The target was a phage P2 GpU protein from Gimesia, or possibly one domain of it. The site combined helix, strand and loop, with hydrophobic side chains lying beside charged ones. The binder was a nanobody, numbered here sequentially along the chain rather than by an antibody scheme.

Target sequence: MSAPIVHAGFQFPGIHQELIFGSPEANFQINEVFGLDGITLLDGGVGARQINVQMWLYDSYSTTGQLNTKLRAIKDHILNKGDLIDSQGTFFDDVVFLNFDHIQGPLYDSDIGWWKRIRLNFLELTP

Starting nanobody: QVQLQESGGGLVQAGGSLRLSCAASGNTDDIDVMGWYRQAPGKEREFVAAISRVGNTLYADSVKGRFTISRDNAKNTVYLQMNSLKPEDTAVYYCASDLFTYWGQGTQVTVSS

Computed backbone of the complex, before any changes:
Amino acid sequence: MSAPIVHAGFQFPGIHQELIFGSPEANFQINEVFGLDGITLLDGGVGARQINVQMWLYDSYSTTGQLNTKLRAIKDHILNKGDLIDSQGTFFDDVVFLNFDHIQGPLYDSDIGWWKRIRLNFLELTP
Amino acid sequence: QVQLQESGGGLVQAGGSLRLSCAASGNTDDIDVMGWYRQAPGKEREFVAAISRVGNTLYADSVKGRFTISRDNAKNTVYLQMNSLKPEDTAVYYCASDLFTYWGQGTQVTVSS
Repeated sequence: MSAPIVHAGFQFPGIHQELIFGSPEANFQINEVFGLDGITLLDGGVGARQINVQMWLYDSYSTTGQLNTKLRAIKDHILNKGDLIDSQGTFFDDVVFLNFDHIQGPLYDSDIGWWKRIRLNFLELTP
Repeated sequence: QVQLQESGGGLVQAGGSLRLSCAASGNTDDIDVMGWYRQAPGKEREFVAAISRVGNTLYADSVKGRFTISRDNAKNTVYLQMNSLKPEDTAVYYCASDLFTYWGQGTQVTVSS
């Protein structure tokens, strides 16, 4: 990966997969939290669109301390709003970082140390 | 493990102002987001405003420019300043934490024309 995901000037500190747009599961969560109609996003109409991406966070092999520092920085970014820039330089404007989900870990690997997989959840307000 | 206590609701004439408060107690170190939701009779609960631990805010379009959410981390308290109130703002207002994981009893806000 040559470039990280950047949102509102914050560079996310992990290695990520492709962005996923408007998943049915993600739209359901948005409707419960914000009362937004996520189904409109699937039809390509006007309305907010959820953007998700999975991310691996890594640490040293001896502790989870750096991992916890990375998680705190991500938590401090919750509800920040601005441009989302993917690893290929594509801009998505007016995007909110809603939260993130814990998918797997923390786990230890002898070659790479402590790691955790999370899913970032963004909301593009005016796609 | 988190308790939320709302206050400040009441009856007010259109154009008036109210300030809601929500005090959090318990394990408040785990709270990333606090916010307000509202539910009018016969309607679904809707998002009003949210604020993060570091002060980032998000507002529903229907309240932008009229409502202001703020947070006092030393008191673990979130405030909703509601100005230029309209009859459409009449609802039970709920304080909530971390995307509605914990929530309060609600406080009635009634705006008369």

All structures and binding outcomes here were predicted, not measured. Each mutant was built on and compared with the template, meaning the best design up to that point. Mutations always refer to the binder.

The first mutant was Tyr59Trp, in CDR2, where the tyrosine had no steady contact with the target. Carrying it, the binder formed a stronger predicted interaction and became the template. Trp59 only grazed target Leu42, but the pose shifted and binder Asp61 gained a backbone-to-backbone hydrogen bond with target Leu41. The benefit probably came from that reseating.

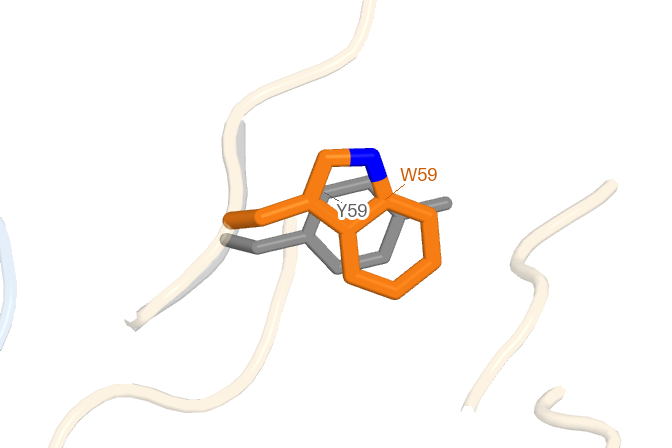
Tyr59Trp, with the old side chain gray and the new one orange; target residues, blue in these close-ups, are too distant to appear here. Dashes in these pictures mark polar contacts in a single prediction; a bond that most other predictions lack is treated as absent in the text.

Asp32Tyr replaced a CDR1 residue that rested against target Lys75 and Ile78. This variant was a drop, predicted to bind worse. Tyrosine kept both contacts and hydrogen-bonded to target Asp76, while binder Tyr37 met target Phe34. Losing a negative charge beside the lysine may have outweighed those gains.

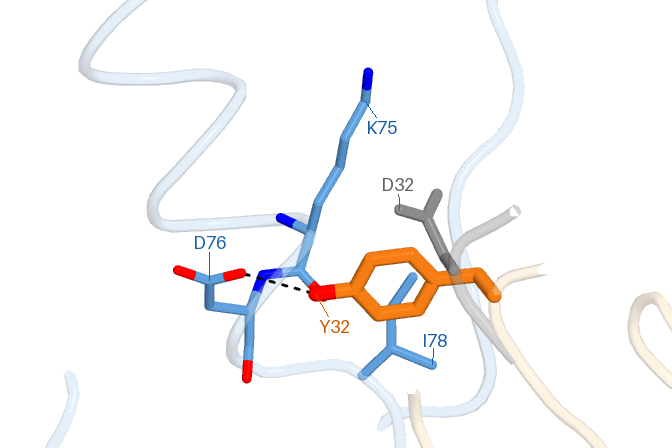
Asp32Tyr with target Lys75, Asp76 and Ile78.

Asp32Glu came paired with Phe100Asn, in CDR3, where the phenylalanine touched target Val33. With both in the binder, predicted affinity rose, and this became the template. Glu32 kept the aspartate's contacts and formed a salt bridge with target Arg72, despite lying near the target's acidic Asp76. Asn100 still touched Val33. Glutamate's longer reach was a plausible explanation, though neither mutation was tested alone.

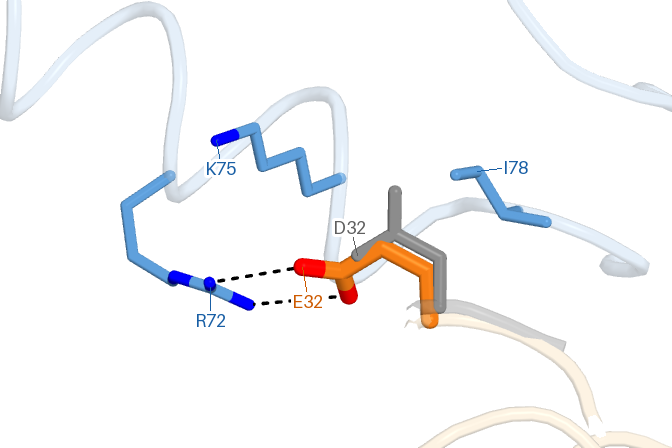
Asp32Glu with target Arg72, Lys75 and Ile78.

Ser52Asp and Asn100Asp changed residues lying against target Leu79 and Val33, respectively. The predicted interaction was far weaker than the template's, and no reliable pose emerged. Both put a carboxylate beside a hydrophobic side chain, where shedding water is costly, so either could have been responsible.

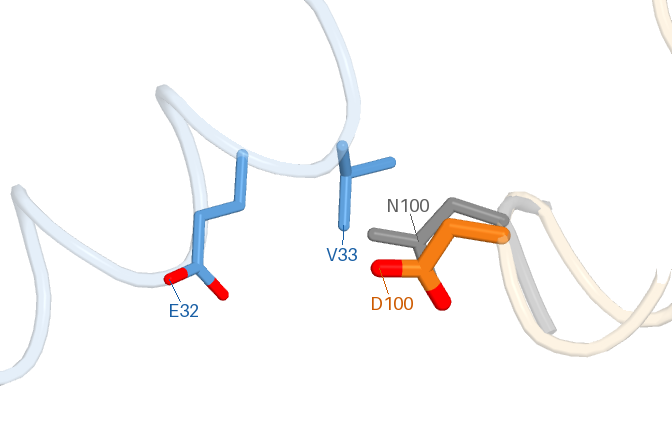
Asn100Asp overlaid on the template's pose, with target Glu32 and Val33.

Arg53Leu and Leu99Phe came next. CDR2's Arg53 sat near the like-charged target Arg72, and CDR3's Leu99 touched target Val33. The verdict was no real gain or loss in predicted binding, so the template stayed. Leu53 just brushed Arg72, Phe99 spread across target Val33, Phe34, Leu79 and Leu98, and binder Glu32 was no longer close to target Asp76. The contacts did not explain why less repulsion and more packing brought nothing.

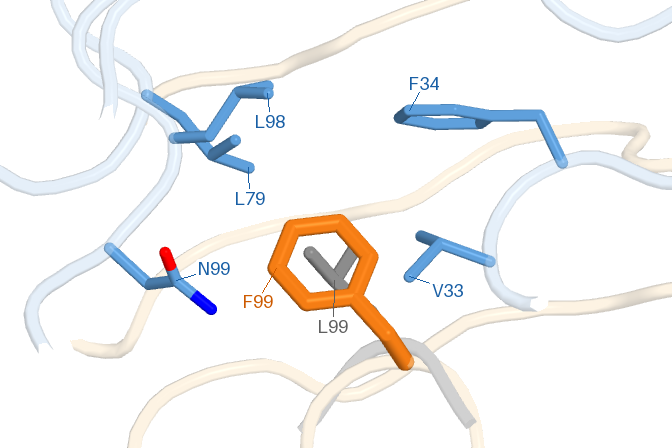
Leu99Phe with target Val33, Phe34, Leu79, Leu98 and Asn99.

Thr101Ser altered a CDR3 residue with no lasting target contact. When it went in, predicted affinity held about level, and the template was kept. Serine was equally uninvolved, which probably explained the tolerance, although binder Glu46 picked up a contact with target Leu41.

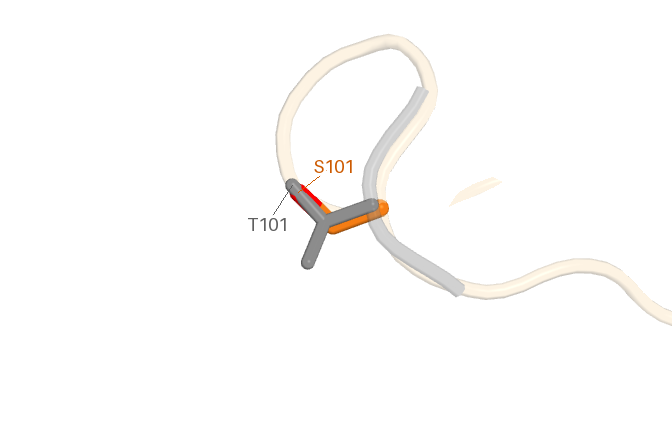
Thr101Ser, with no target residue near enough to draw.

Glu32Tyr replaced the residue that bridged to target Arg72 and lay against Lys75 and Ile78. Carrying it, the binder had a far weaker predicted interaction. Tyrosine preserved the packing but lost the salt bridge, and binder Arg53 no longer sat near Arg72. With two like-charge pairings gone to no benefit, the acid at 32 looked important.

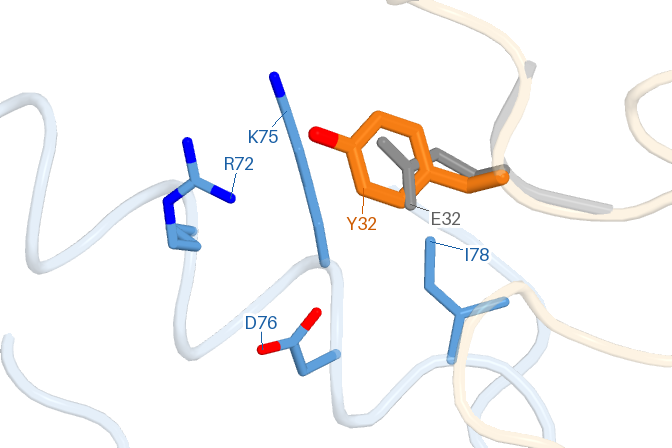
Glu32Tyr with target Arg72, Lys75, Asp76 and Ile78.

Arg53Ser and Asn56Ser shortened two CDR2 residues. Arg53 neighbored target Arg72, while Asn56 hydrogen-bonded to the backbone of target Ile78 and touched Leu79 and Asn80. This variant was a drop, predicted to bind far worse, with no dependable pose. Serine may have been too short for that hydrogen bond, but the two effects could not be separated.

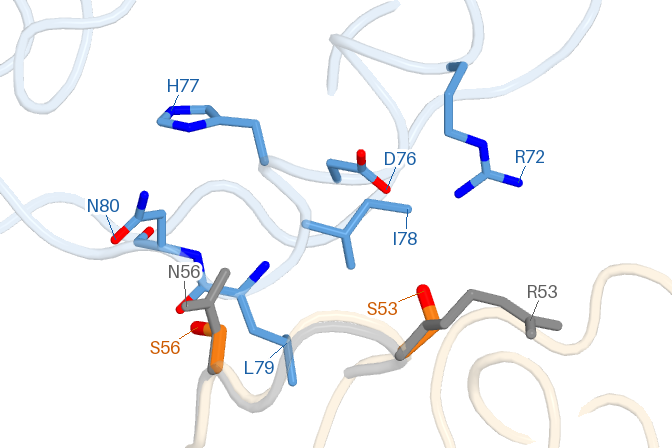
Asn56Ser and Arg53Ser overlaid on the template's pose, with target Arg72 and Asp76 through Asn80.

Asn56Trp and Leu99His changed that same hydrogen-bonding asparagine and the leucine against target Val33. Predicted affinity fell steeply, and the binder could not be placed with confidence. A bulky indole probably could not stand in for the small amide, and histidine's polarity may have added to the cost.

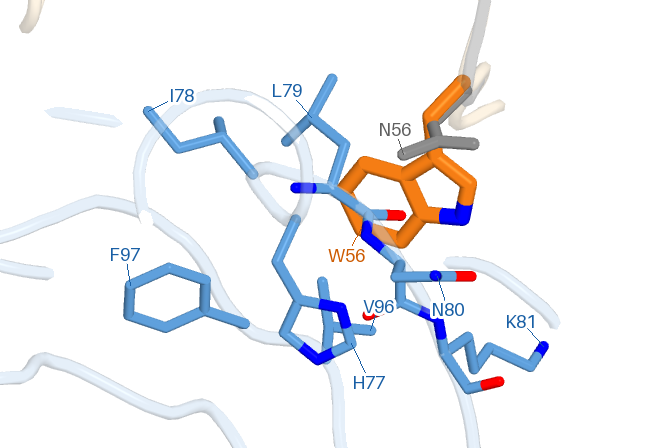
Asn56Trp overlaid on the template's pose, with target His77 through Lys81, Val96 and Phe97.

Leu58Ser replaced a CDR2 side chain nestled among target Phe34, Leu42 and Leu79. The modelled interaction was far weaker than the template's, with no convincing pose. A small hydroxyl side chain presumably left this hydrophobic cluster unfilled, and here there was no second mutation to share the blame.

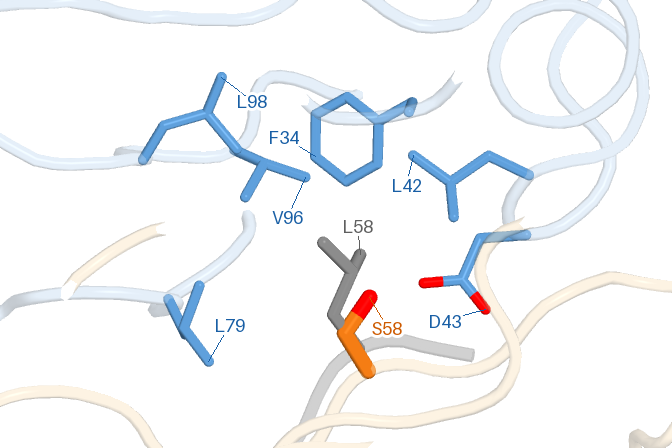
Leu58Ser overlaid on the template's pose, with target residues including Phe34, Leu42 and Leu79.

Leu99Ile moved the branch point of the side chain touching target Val33. It was a drop, with poorer predicted binding. Ile99 still met Val33, and binder Tyr37 and Glu44 gained contacts with target Phe34 and Leu36, respectively. The contacts offered no clear reason for the loss.

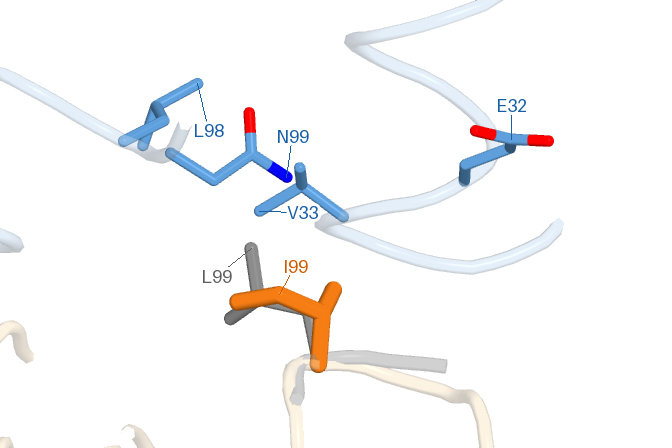
Leu99Ile with target Glu32, Val33, Leu98 and Asn99.

Glu32Ile and Val54Arg replaced the partner of target Arg72 and a CDR2 valine resting on target Asp76. With these in, predicted affinity fell a long way. Arg54 formed a salt bridge with Asp76 and binder Asn56 gained a hydrogen bond to target Asn80, but Ile32 touched only Ile78. The new bridge apparently could not replace the old one, though Arg54 may have carried its own cost.

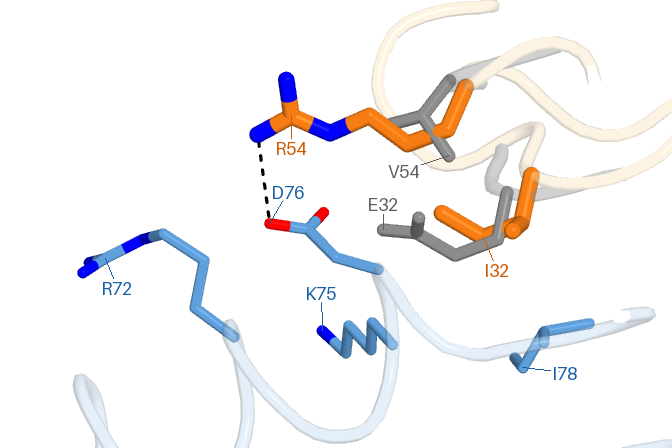
Glu32Ile and Val54Arg with target Arg72, Lys75, Asp76 and Ile78.

Asn56Ile, alone, replaced the amide bonded to the backbone of target Ile78. The predicted interaction was far weaker, and no trustworthy pose was found. Isoleucine is close to asparagine in size but its side chain cannot hydrogen-bond, suggesting that this position needed well-placed polar atoms.

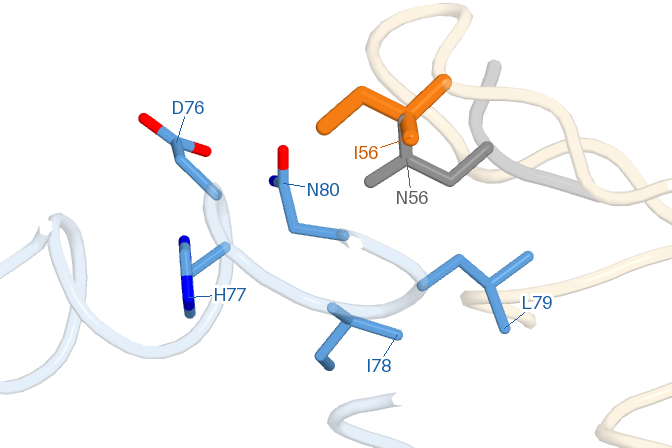
Asn56Ile with target Asp76 through Asn80.

Glu32Gln and Ala50Val changed the salt-bridging glutamate and a CDR2 alanine that skimmed target Leu79. This was a drop, predicted to bind worse. Gln32 held target Lys75 and Ile78 but had no bridge to Arg72. Val50 pressed against Leu79 and binder Asp30 bridged to Lys75, while binder Leu58 lost target Phe34. The missing charge, crowding by valine, or both could have been the cause.

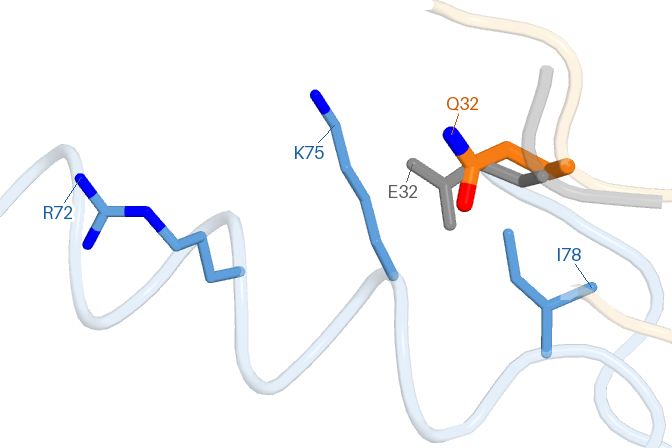
Glu32Gln with target Arg72, Lys75 and Ile78.

Ser52Lys changed the small CDR2 residue against target Leu79. When it went in, predicted affinity fell sharply, leaving no credible pose. Together with the earlier mutant containing Asp52, this suggested a snug spot unsuited to larger, charged side chains.

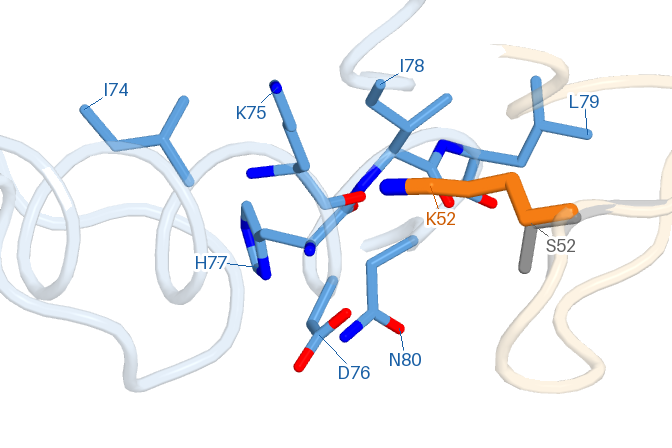
Ser52Lys overlaid on the template's pose, with target Ile74 through Asn80.

Glu32Asp and Trp59Tyr restored two starting residues. In the template, Glu32 bridged to target Arg72, and Trp59 shared a backbone-to-backbone hydrogen bond with target Asp43. Carrying both reversions, the binder formed a weaker predicted interaction. Asp32 touched only target Ile78, and Tyr59 merely brushed Leu42. Both the bridge and the backbone bond were gone, and either loss could have mattered.

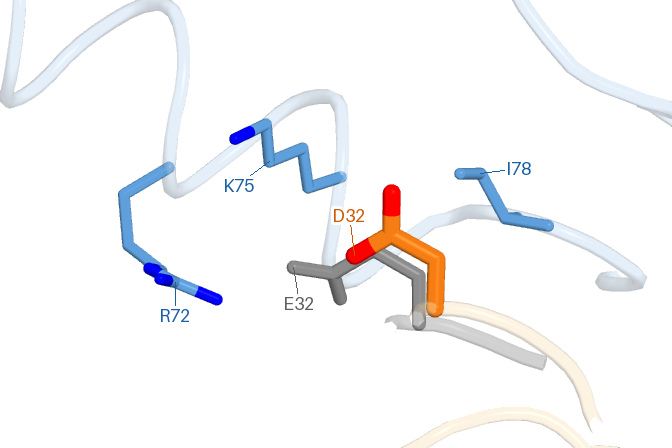
Glu32Asp with target Arg72, Lys75 and Ile78.

Leu99Glu put an acid in place of the leucine against target Val33. It was a drop, with weaker binding predicted. The pose shifted, and Glu99 lay against target Phe34, close to target Asp101. Binder Leu58 lost Phe34 and binder Asn100 lost Val33. Charge repulsion in largely hydrophobic surroundings was a likely cause.

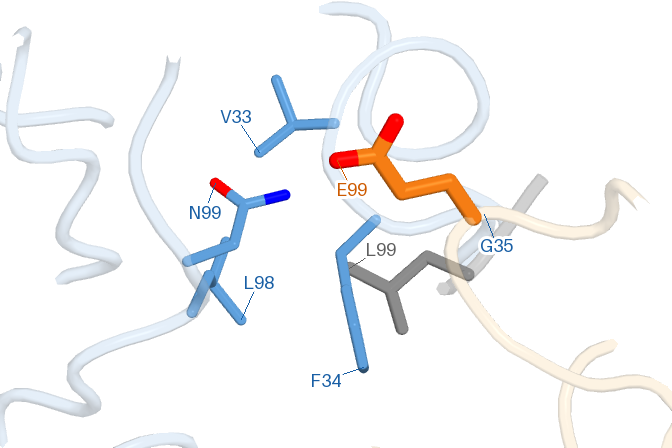
Leu99Glu with target Val33, Phe34, Gly35, Leu98 and Asn99.

Ala50Gly and Thr57Arg altered two CDR2 residues that only lightly touched target Leu79. With them in, predicted affinity fell. Both replacements still just grazed Leu79, and binder Asn56 gained a hydrogen bond to the backbone of target Asp76. The contacts did not account for the decline, though glycine may have loosened the local structure.

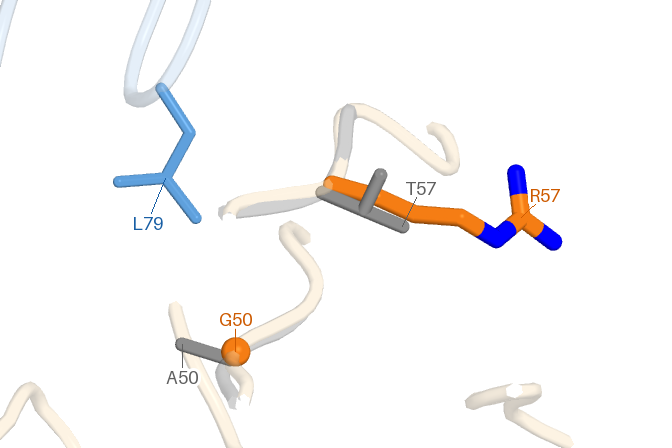
Ala50Gly and Thr57Arg with target Leu79.

Arg53Trp and Leu58His replaced the arginine near target Arg72 and the leucine among target Phe34, Leu42 and Leu79. The predicted interaction was far weaker than the template's. The binder took a different pose, with Trp53 against target Pro106 and His58 touching and hydrogen-bonding to target Tyr108. As with serine, a polar residue at 58 may have undone the original hydrophobic fit, though Trp53 could also have contributed.

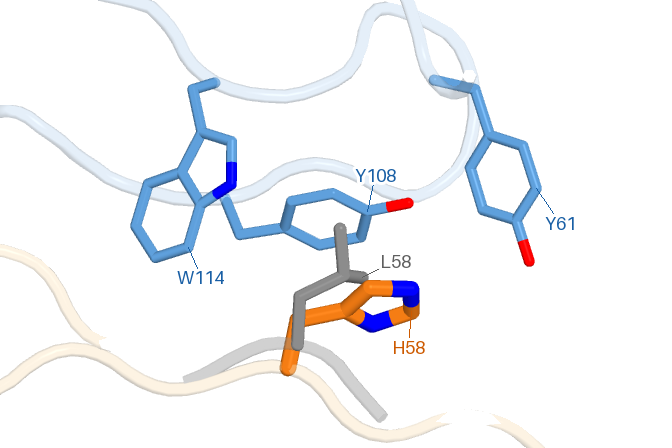
Leu58His, with the template overlaid on the mutant's pose and target Tyr61, Tyr108 and Trp114 drawn.

The best design overall carried Asp32Glu, Tyr59Trp and Phe100Asn. It was predicted to bind far better than the starting nanobody, with moderate confidence in the modelled interface.

Final nanobody: QVQLQESGGGLVQAGGSLRLSCAASGNTDDIEVMGWYRQAPGKEREFVAAISRVGNTLWADSVKGRFTISRDNAKNTVYLQMNSLKPEDTAVYYCASDLNTYWGQGTQVTVSS

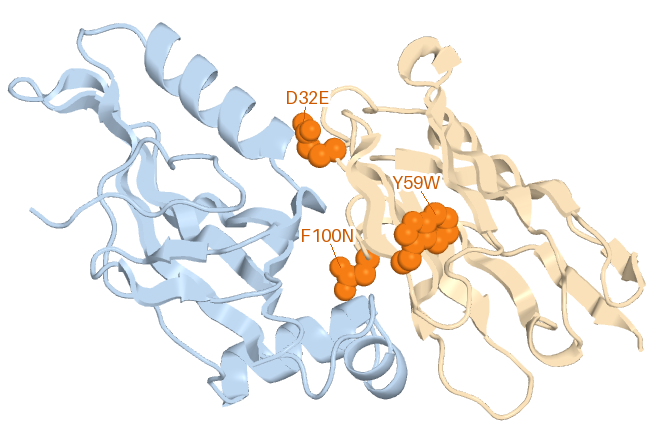
The final complex, with the target pale blue, the binder pale orange and side chains that differ from the start as orange spheres.

For this target, the predictions favored a hydrophobic anchor with precise polar contacts around it. In the binder, that meant leucine at 58 against target Phe34, Leu42 and Leu79, a small neutral serine at 52 beside Leu79, and asparagine at 56 to bond with the Ile78 backbone. Position 32 did best with glutamate, an acid long enough to reach target Arg72. Tryptophan at 59 favored a pose in which the binder's backbone at 59 and 61 paired with target Asp43 and Leu41, and binder Lys64 bridged to Asp43.

Near target Val33, the predictions supported leucine at binder position 99, with phenylalanine tolerated alongside Arg53Leu. Asparagine at 100 was retained without its own contribution being established, and position 101 accepted serine.

The things to avoid, by these predictions, were charge at 52, polar replacements at 58, loss of the amide at 56, neutral residues at 32, and isoleucine or glutamate at 99. Extra contacts or fewer like-charge neighbors were not enough by themselves to improve predicted binding.